Interviewer: The target is a bacterial GntR family transcriptional regulator.

Target sequence: MLIIVDPHSGVPVYRQLMDQIKFHITTGLLKPGDELPSTRTLSSELGVNPMTISKAYSFLEREDVVERRPGRPLVVKSLPGETIKDKKMDQLKESLSSTVTMVKQLGIEYEEALKTFRELLEDKSDATAHYKEDDK

Starting binder sequence: SNNTPAMRAIRKHLRKVLPLLIKILKDAMKENGVPEEDGKELKDKIKSLYKRIKKADKGEEDNSAKGLAKLIMAAPRLGSELYDFIVAIAKAQ

Computed backbone of the complex, before any changes:
């Protein structure tokens, strides 16, 4: 993981560490479920006091950026907006799953099912078997 | 002034990443129904840093060791600001 520390910048080193970890999360270099290096490993790589790294990690945990698990490394958490979007897509998938099963049981062709779904998304809920033309 | 191979590699990486930050900012505002003006200050900071990185690649920026370090350290700070902005607008929902 690329981290650059400038102890003479006027910004506390633990803040620099936090900023760079958040940066990597935002850009996707660190993904939800990825583990942070141990304080010992990162201390050795950067030449930074382990207590300073421990402080940065504690702040990240308090901000819900990472999660502590007993006897295991800190793990990166999902951003709140991504978690909400993922939950919405999960809810949609659950609802569609039973519908997909019914489509298969009724023997409806793939292209006809897709066309019907598209039409329902574009229609104002008063639609019947007489469907309207494509969206615009 | 110090323009090491490592510093050039970091600047090259940042030139790829800074446009990505702008895309992430725009996508987050769209997903949360936030007007573009609310993210303008952060967007302008990211664009300004991108321009400074491009100038440094052409040798048109302060190449002292201090100036280069300050330039390179600005990107993680903006990335962290972007992280905090995304969290704030998501919680406002």

Designer: All structures and binding changes here are computed from models of the interface, not measured.

Interviewer: The starting binder is our template. The first candidate changes its V17, which rests against target F23 and T27 from helix 1. What does V17H do?

Designer: It is predicted to weaken binding sharply. Histidine keeps T27 but loses F23, as does binder P76, although binder H13 now reaches it. A polar ring probably fits here less well than compact, nonpolar valine.

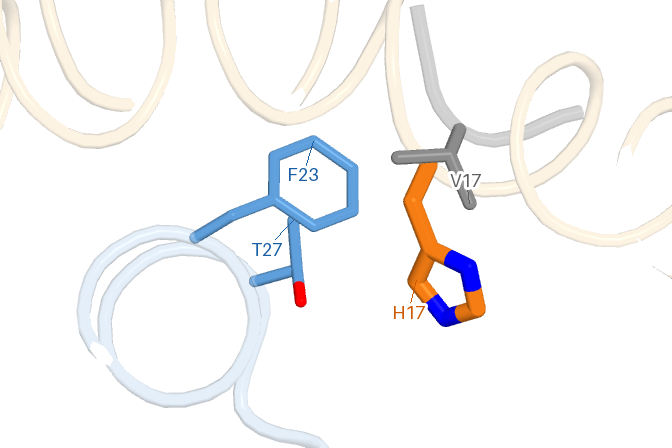
V17H beside target F23 and T27, with the old side chain gray, the new one orange and target residues blue. Dashes in these pictures mark polar contacts in a single prediction; the text goes by what most predictions agree on, which may be fewer bonds.

Interviewer: What about E31R, S80Q and L82M together? E31 forms a salt bridge with target K85. In helix 3, S80 hydrogen-bonds to target D19 and touches K22, while L82 meets T26.

Designer: They are expected to hurt badly, and no reliable bound arrangement emerges. Charge reversal or crowding could be responsible, but the changes cannot be separated.

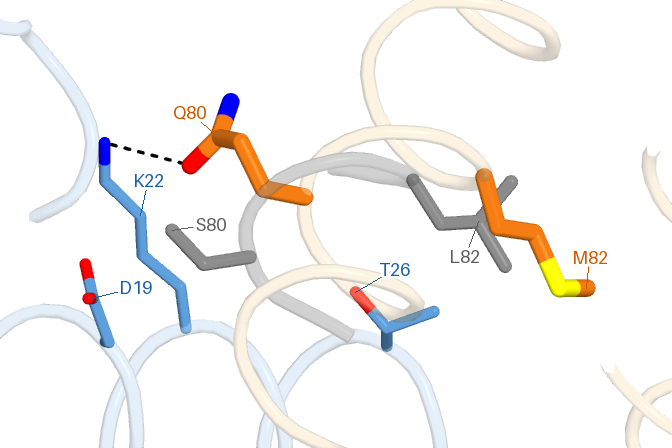
S80Q and L82M with target D19, K22 and T26.

Interviewer: Next come I10W, I24H and A69Y. I10 touches target I4, I24 touches T26, and A69 grazes D6.

Designer: This set is predicted to destabilize the complex. Tryptophan spreads across target L2, I4, Q20, F23 and H24, and tyrosine reaches I4 and D6. However, histidine hardly meets T26, and binder P76 loses F23. The added bulk may disturb existing packing.

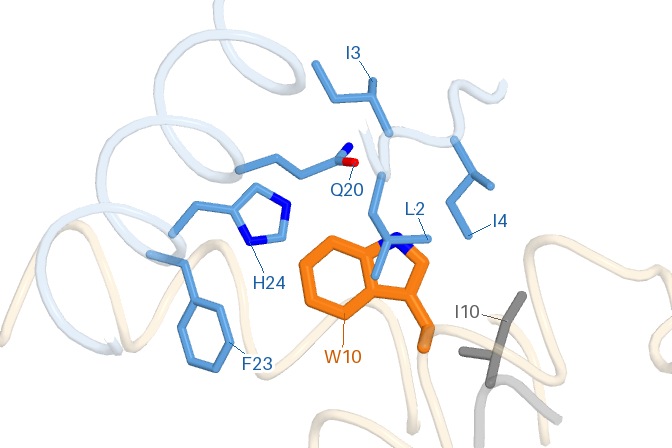
I10W among target L2, I3, I4, Q20, F23 and H24.

Interviewer: Y83, in helix 3, lies against target K22, I25, V65 and L79. How does Y83N fare?

Designer: Binding is predicted to weaken greatly, and the binder's placement becomes uncertain. Asparagine is probably too small and polar to cover this largely hydrophobic patch.

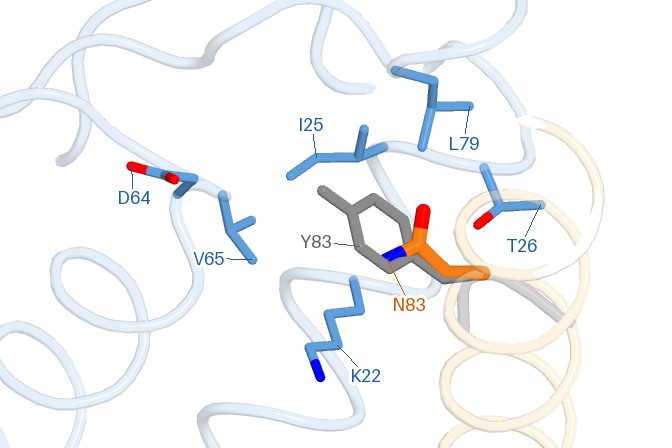
Y83N, overlaid on the template's pose, with target K22, I25, T26, D64, V65 and L79.

Interviewer: And I10V, L21M and I53V? I10 contacts target I4, L21 contacts F23, and I53, in helix 2, has no lasting target contact.

Designer: Predicted binding hardly moves, so the template stays. Methionine preserves the F23 contact, while neither valine engages the target consistently. The contact between I10 and target I4 seems dispensable.

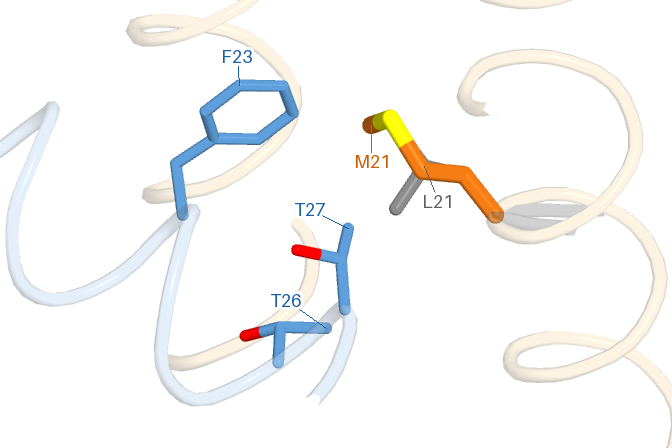
L21M near target F23, T26 and T27.

Interviewer: Suppose I10V comes with L21D and G79L. Besides those contacts of I10 and L21, G79 just brushes target F23 and T26.

Designer: That is expected to hurt severely, leaving no trustworthy pose. Since I10V was tolerated in the previous combination, suspicion falls on placing a charge beside target F23 or a side chain where glycine leaves little room.

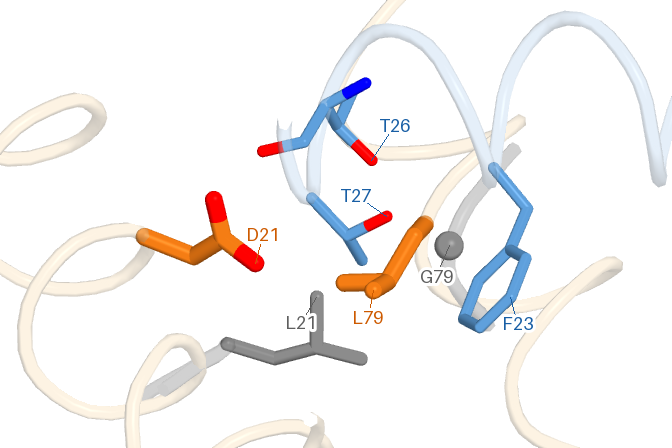
G79L and L21D with target F23, T26 and T27.

Interviewer: Back at V17, against target F23 and T27, what happens with V17Y?

Designer: It is predicted to weaken binding. Tyrosine touches target T27 and L29 but leaves F23, and binder P76 loses F23 too. As with histidine, a ring here seems to disrupt the packing around that phenylalanine.

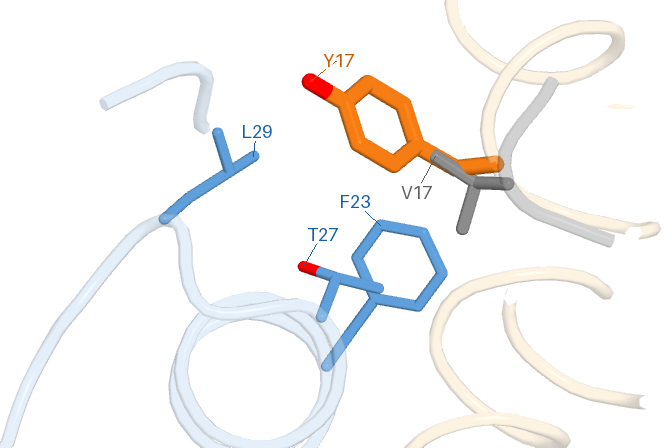
V17Y with target F23, T27 and L29.

Interviewer: Y83F removes only the hydroxyl from the ring lying on target K22, I25, V65 and L79. What follows?

Designer: A large predicted destabilization, with no dependable docking. Together with Y83N, this suggests the site needs the whole tyrosine. The contacts do not explain why its hydroxyl matters.

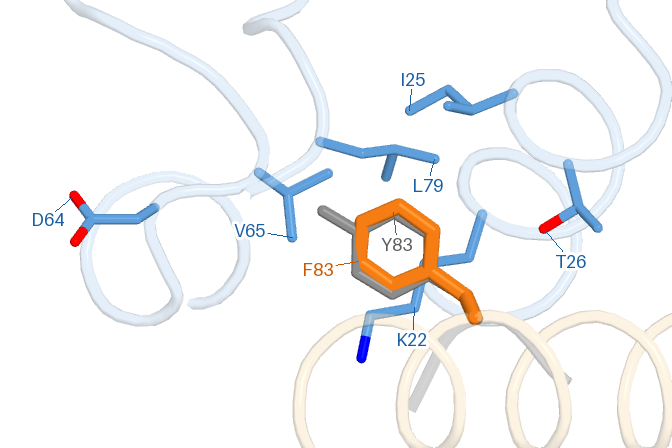
Y83F with target K22, I25, T26, D64, V65 and L79.

Interviewer: Its neighbor D84 pairs with target K22 and sits near the like-charged E63. What about D84E?

Designer: It is expected to hurt a great deal, and the model cannot place the binder confidently. The charge is unchanged, so geometry probably matters. A longer side chain might overshoot K22 or approach E63.

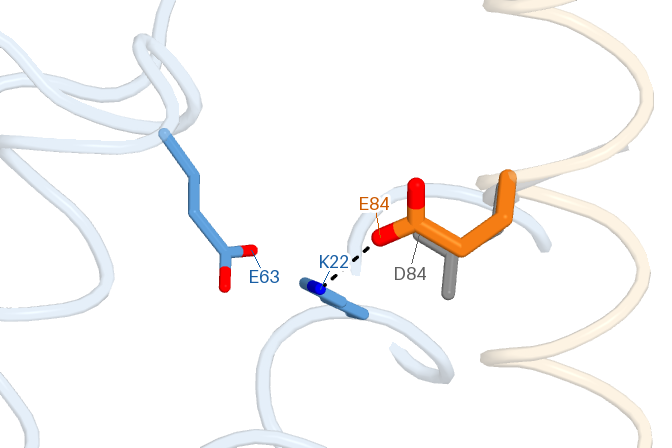
D84E with target K22 and E63.

Interviewer: In helix 1, L20 leans on target T27. How does L20Y compare?

Designer: The complex is predicted to be less stable. Tyrosine only skims T27, and binder L21 loses target F23. The larger ring may nudge the helix out of position.

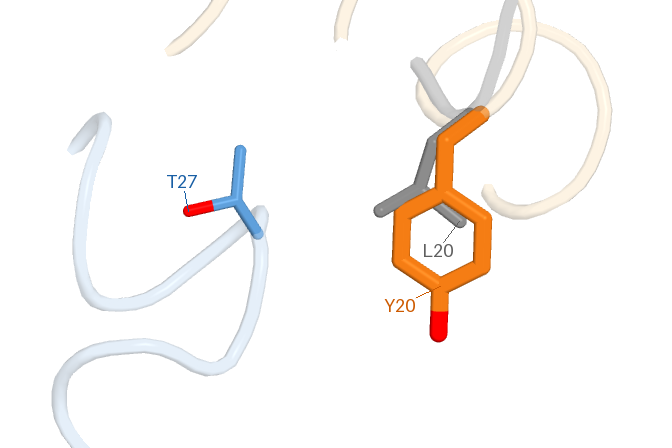
L20Y beside target T27.

Interviewer: Now take I72E, P76A and L82F. I72 grazes target I4, P76 covers D19, Q20 and F23, and L82 touches T26.

Designer: Together they are expected to hurt. Glutamate meets I4 and phenylalanine keeps T26, but alanine holds only D19 and Q20. Binder L21 also loses F23, and binder I24 loses T26. Reduced coverage of F23 is a plausible cause, though no change is isolated.

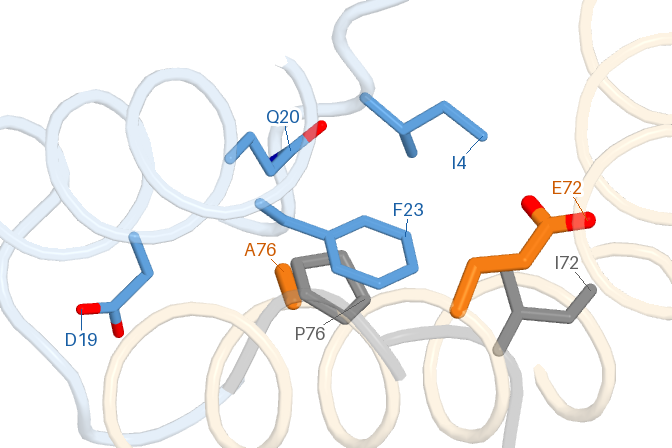
P76A and I72E with target I4, D19, Q20 and F23.

Interviewer: A90, near the end of helix 3, touches P80 in a target loop. What does A90R do?

Designer: It is predicted to strengthen binding and becomes the template. Arginine still lies against P80, while hydrogen-bonding to its backbone and forming a salt bridge with target E82. Binder K91 reaches P80 too. A long, positive side chain apparently finds partners beyond alanine's reach.

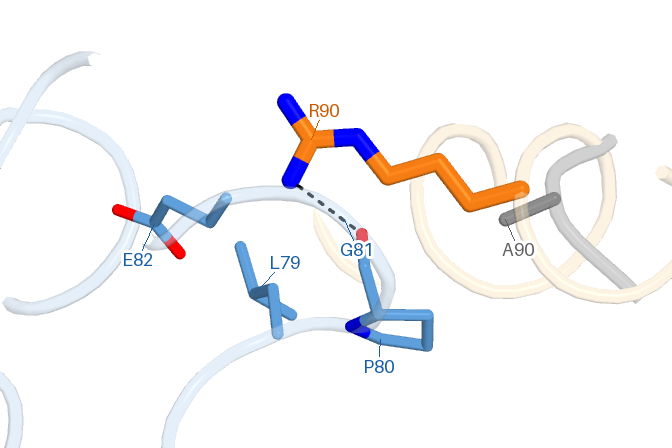
A90R with target L79, P80, G81 and E82.

Interviewer: Then consider R77K, D84N and R90F. These binder positions form salt bridges with target D19, K22 and E82, respectively, and R90 also holds P80.

Designer: Predicted binding drops steeply. Lysine scarcely reaches D19, asparagine keeps a hydrogen bond to K22, and phenylalanine touches P80 and G81 without arginine's polar links. Binder P76 loses F23 as well. The lost salt bridges likely matter, though their individual shares are unknown.

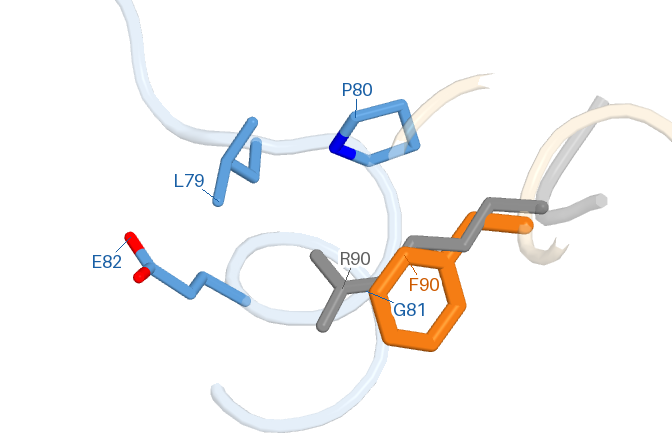
R90F with target L79, P80, G81 and E82.

Interviewer: What of L21F, E31A and G79Y? L21 touches target F23, E31 pairs with K85, and G79's backbone hydrogen-bonds to T26.

Designer: They are predicted to destabilize the complex strongly, with no convincing pose. Both candidates that enlarge G79 fare this way, suggesting a tight space, but each carries other changes.

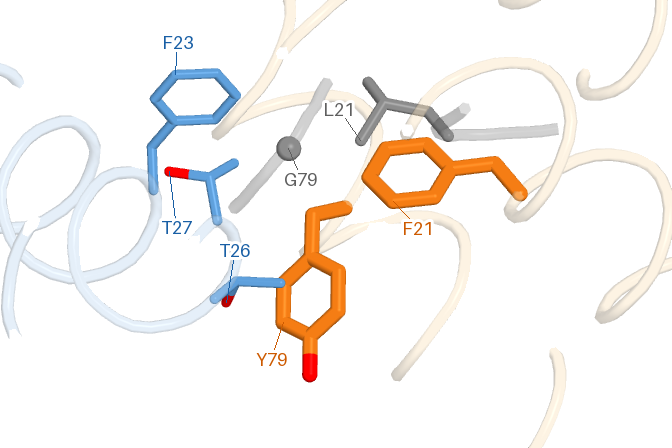
G79Y and L21F with target F23, T26 and T27.

Interviewer: A69, in helix 3, makes no steady contact in this template. And A69L?

Designer: It is expected to help, so it is carried forward. Leucine settles against target D6, probably adding buried surface at the interface's edge. Tyrosine also reached D6 earlier, but its accompanying changes prevent a direct comparison.

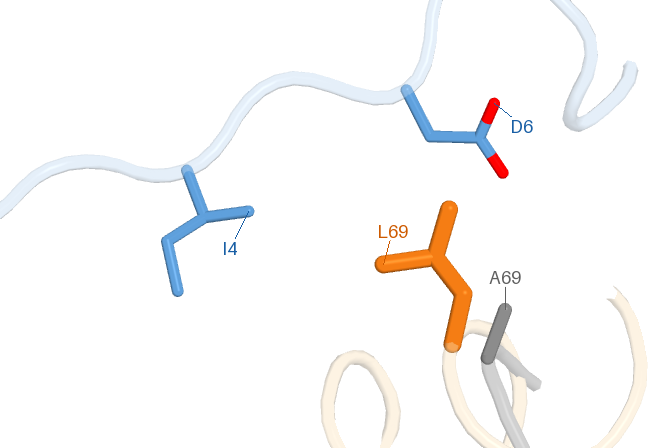
A69L with target I4 and D6.

Interviewer: The next candidate combines A75V, P76F and E81K. A75 brushes target F23, P76 touches Q20 and F23, and E81 has no consistent target partner.

Designer: The combination is predicted to stabilize the complex, and all three enter the template. Valine presses on F23, phenylalanine covers Q20 and F23, and lysine has no steady partner. Binder M73 trades target Q16 for V5, while binder L21 leaves F23. Fuller packing around F23 may contribute, as may removing a proline from a helix, but no single change can take the credit.

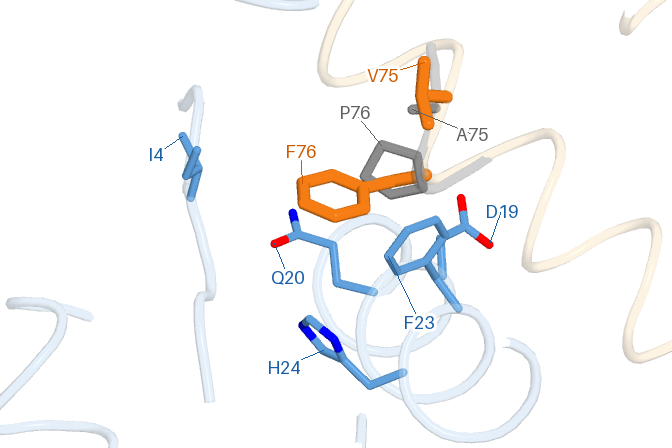
P76F and A75V with target I4, D19, Q20, F23 and H24.

Interviewer: L21 now only grazes target T27. What does L21Y bring?

Designer: No appreciable change in predicted binding, and the template stands. Tyrosine reaches target F23, but binder V75 loses it. Binder E31 and R90 gain hydrogen bonds to the target backbone, while R90 gives up its P80 packing and E82 salt bridge. Gains and losses seem to cancel.

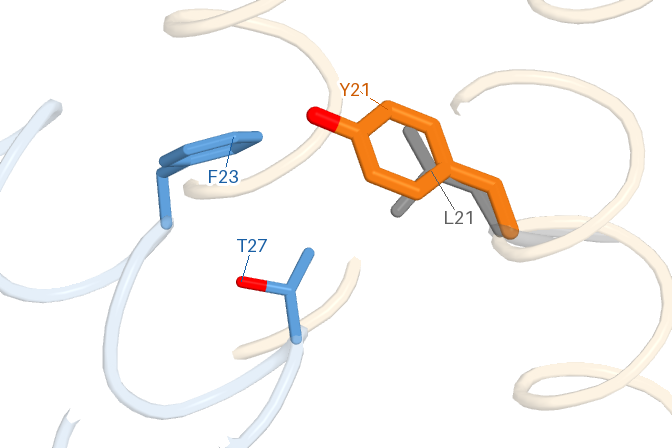
L21Y with target F23 and T27.

Interviewer: And S48K, in helix 2, where serine has no stable target contact?

Designer: It is expected neither to help nor to hurt, and is not kept. Lysine finds no partner either, probably because this position lies away from the interface.

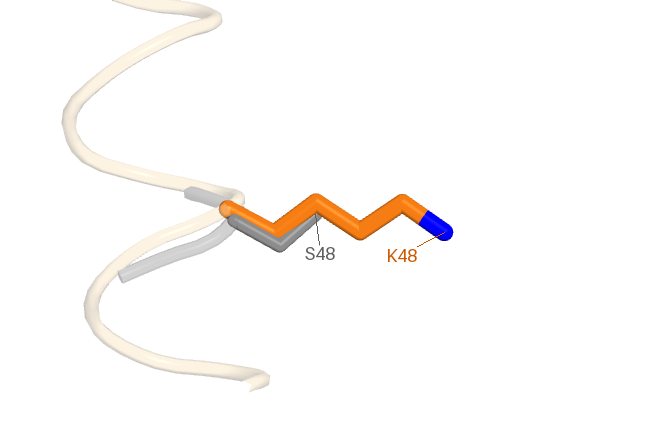
S48K, with no target residue close enough to be drawn.

Interviewer: What if L21, with its light touch on target T27, shrinks through L21A?

Designer: Predicted stability stays about level, so leucine remains. Alanine also grazes T27. Binder I10 and H13 gain contacts near the target's N-terminus, while binder M73, G79 and S80 each lose an interaction. This template seems to depend little on side-chain size at position 21.

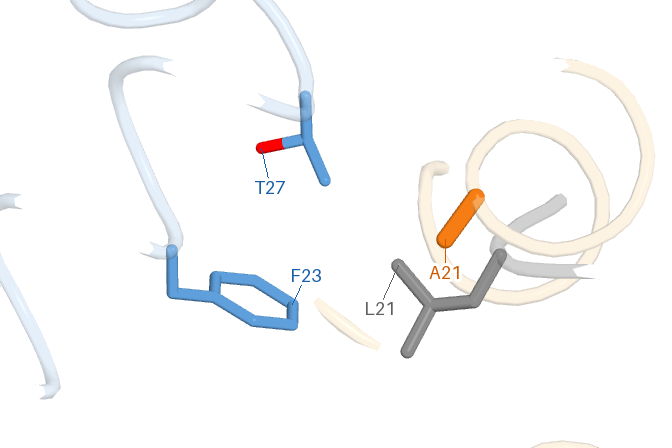
L21A with target F23 and T27.

Interviewer: Which design comes out best overall?

Designer: The template carrying A69L, A75V, P76F, E81K and A90R. It is predicted to bind far more strongly than the start, with a confidently modelled interface.

Its sequence is: SNNTPAMRAIRKHLRKVLPLLIKILKDAMKENGVPEEDGKELKDKIKSLYKRIKKADKGEEDNSAKGLLKLIMAVFRLGSKLYDFIVAIRKAQ

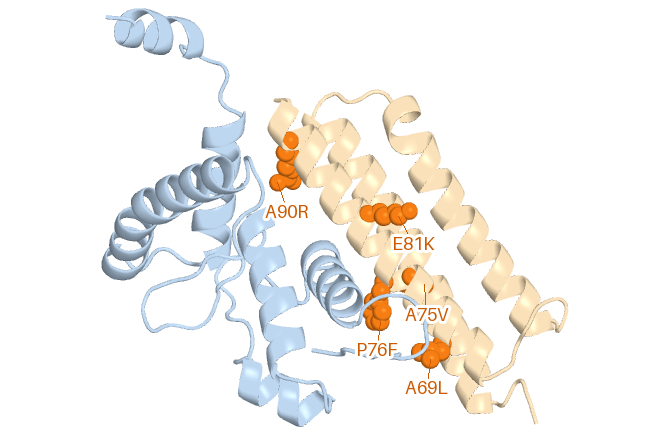
The whole final complex, with the target pale blue, the binder pale orange and side chains that differ from the start as orange spheres.

Interviewer: So what does this target want from a binder?

Designer: The predictions favor an interface carried mainly by helix 3. Around target F23, they favor nonpolar packing from binder V17, V75 and F76. Binder L69, I72 and M73 cover the target's N-terminal loop, and I24 and L82 meet target T26. Position 83 needs tyrosine against target K22, I25, V65 and L79.

The favored polar pairings are binder R77 and S80 with target D19, short D84 with target K22, and long R90 with target E82 and the P80 backbone.

The predictions argue against rings at binder positions 17 and 20 and, less certainly, against enlarging G79 or putting a negative charge at 21. Even conservative substitutions at 83 and 84 are best avoided.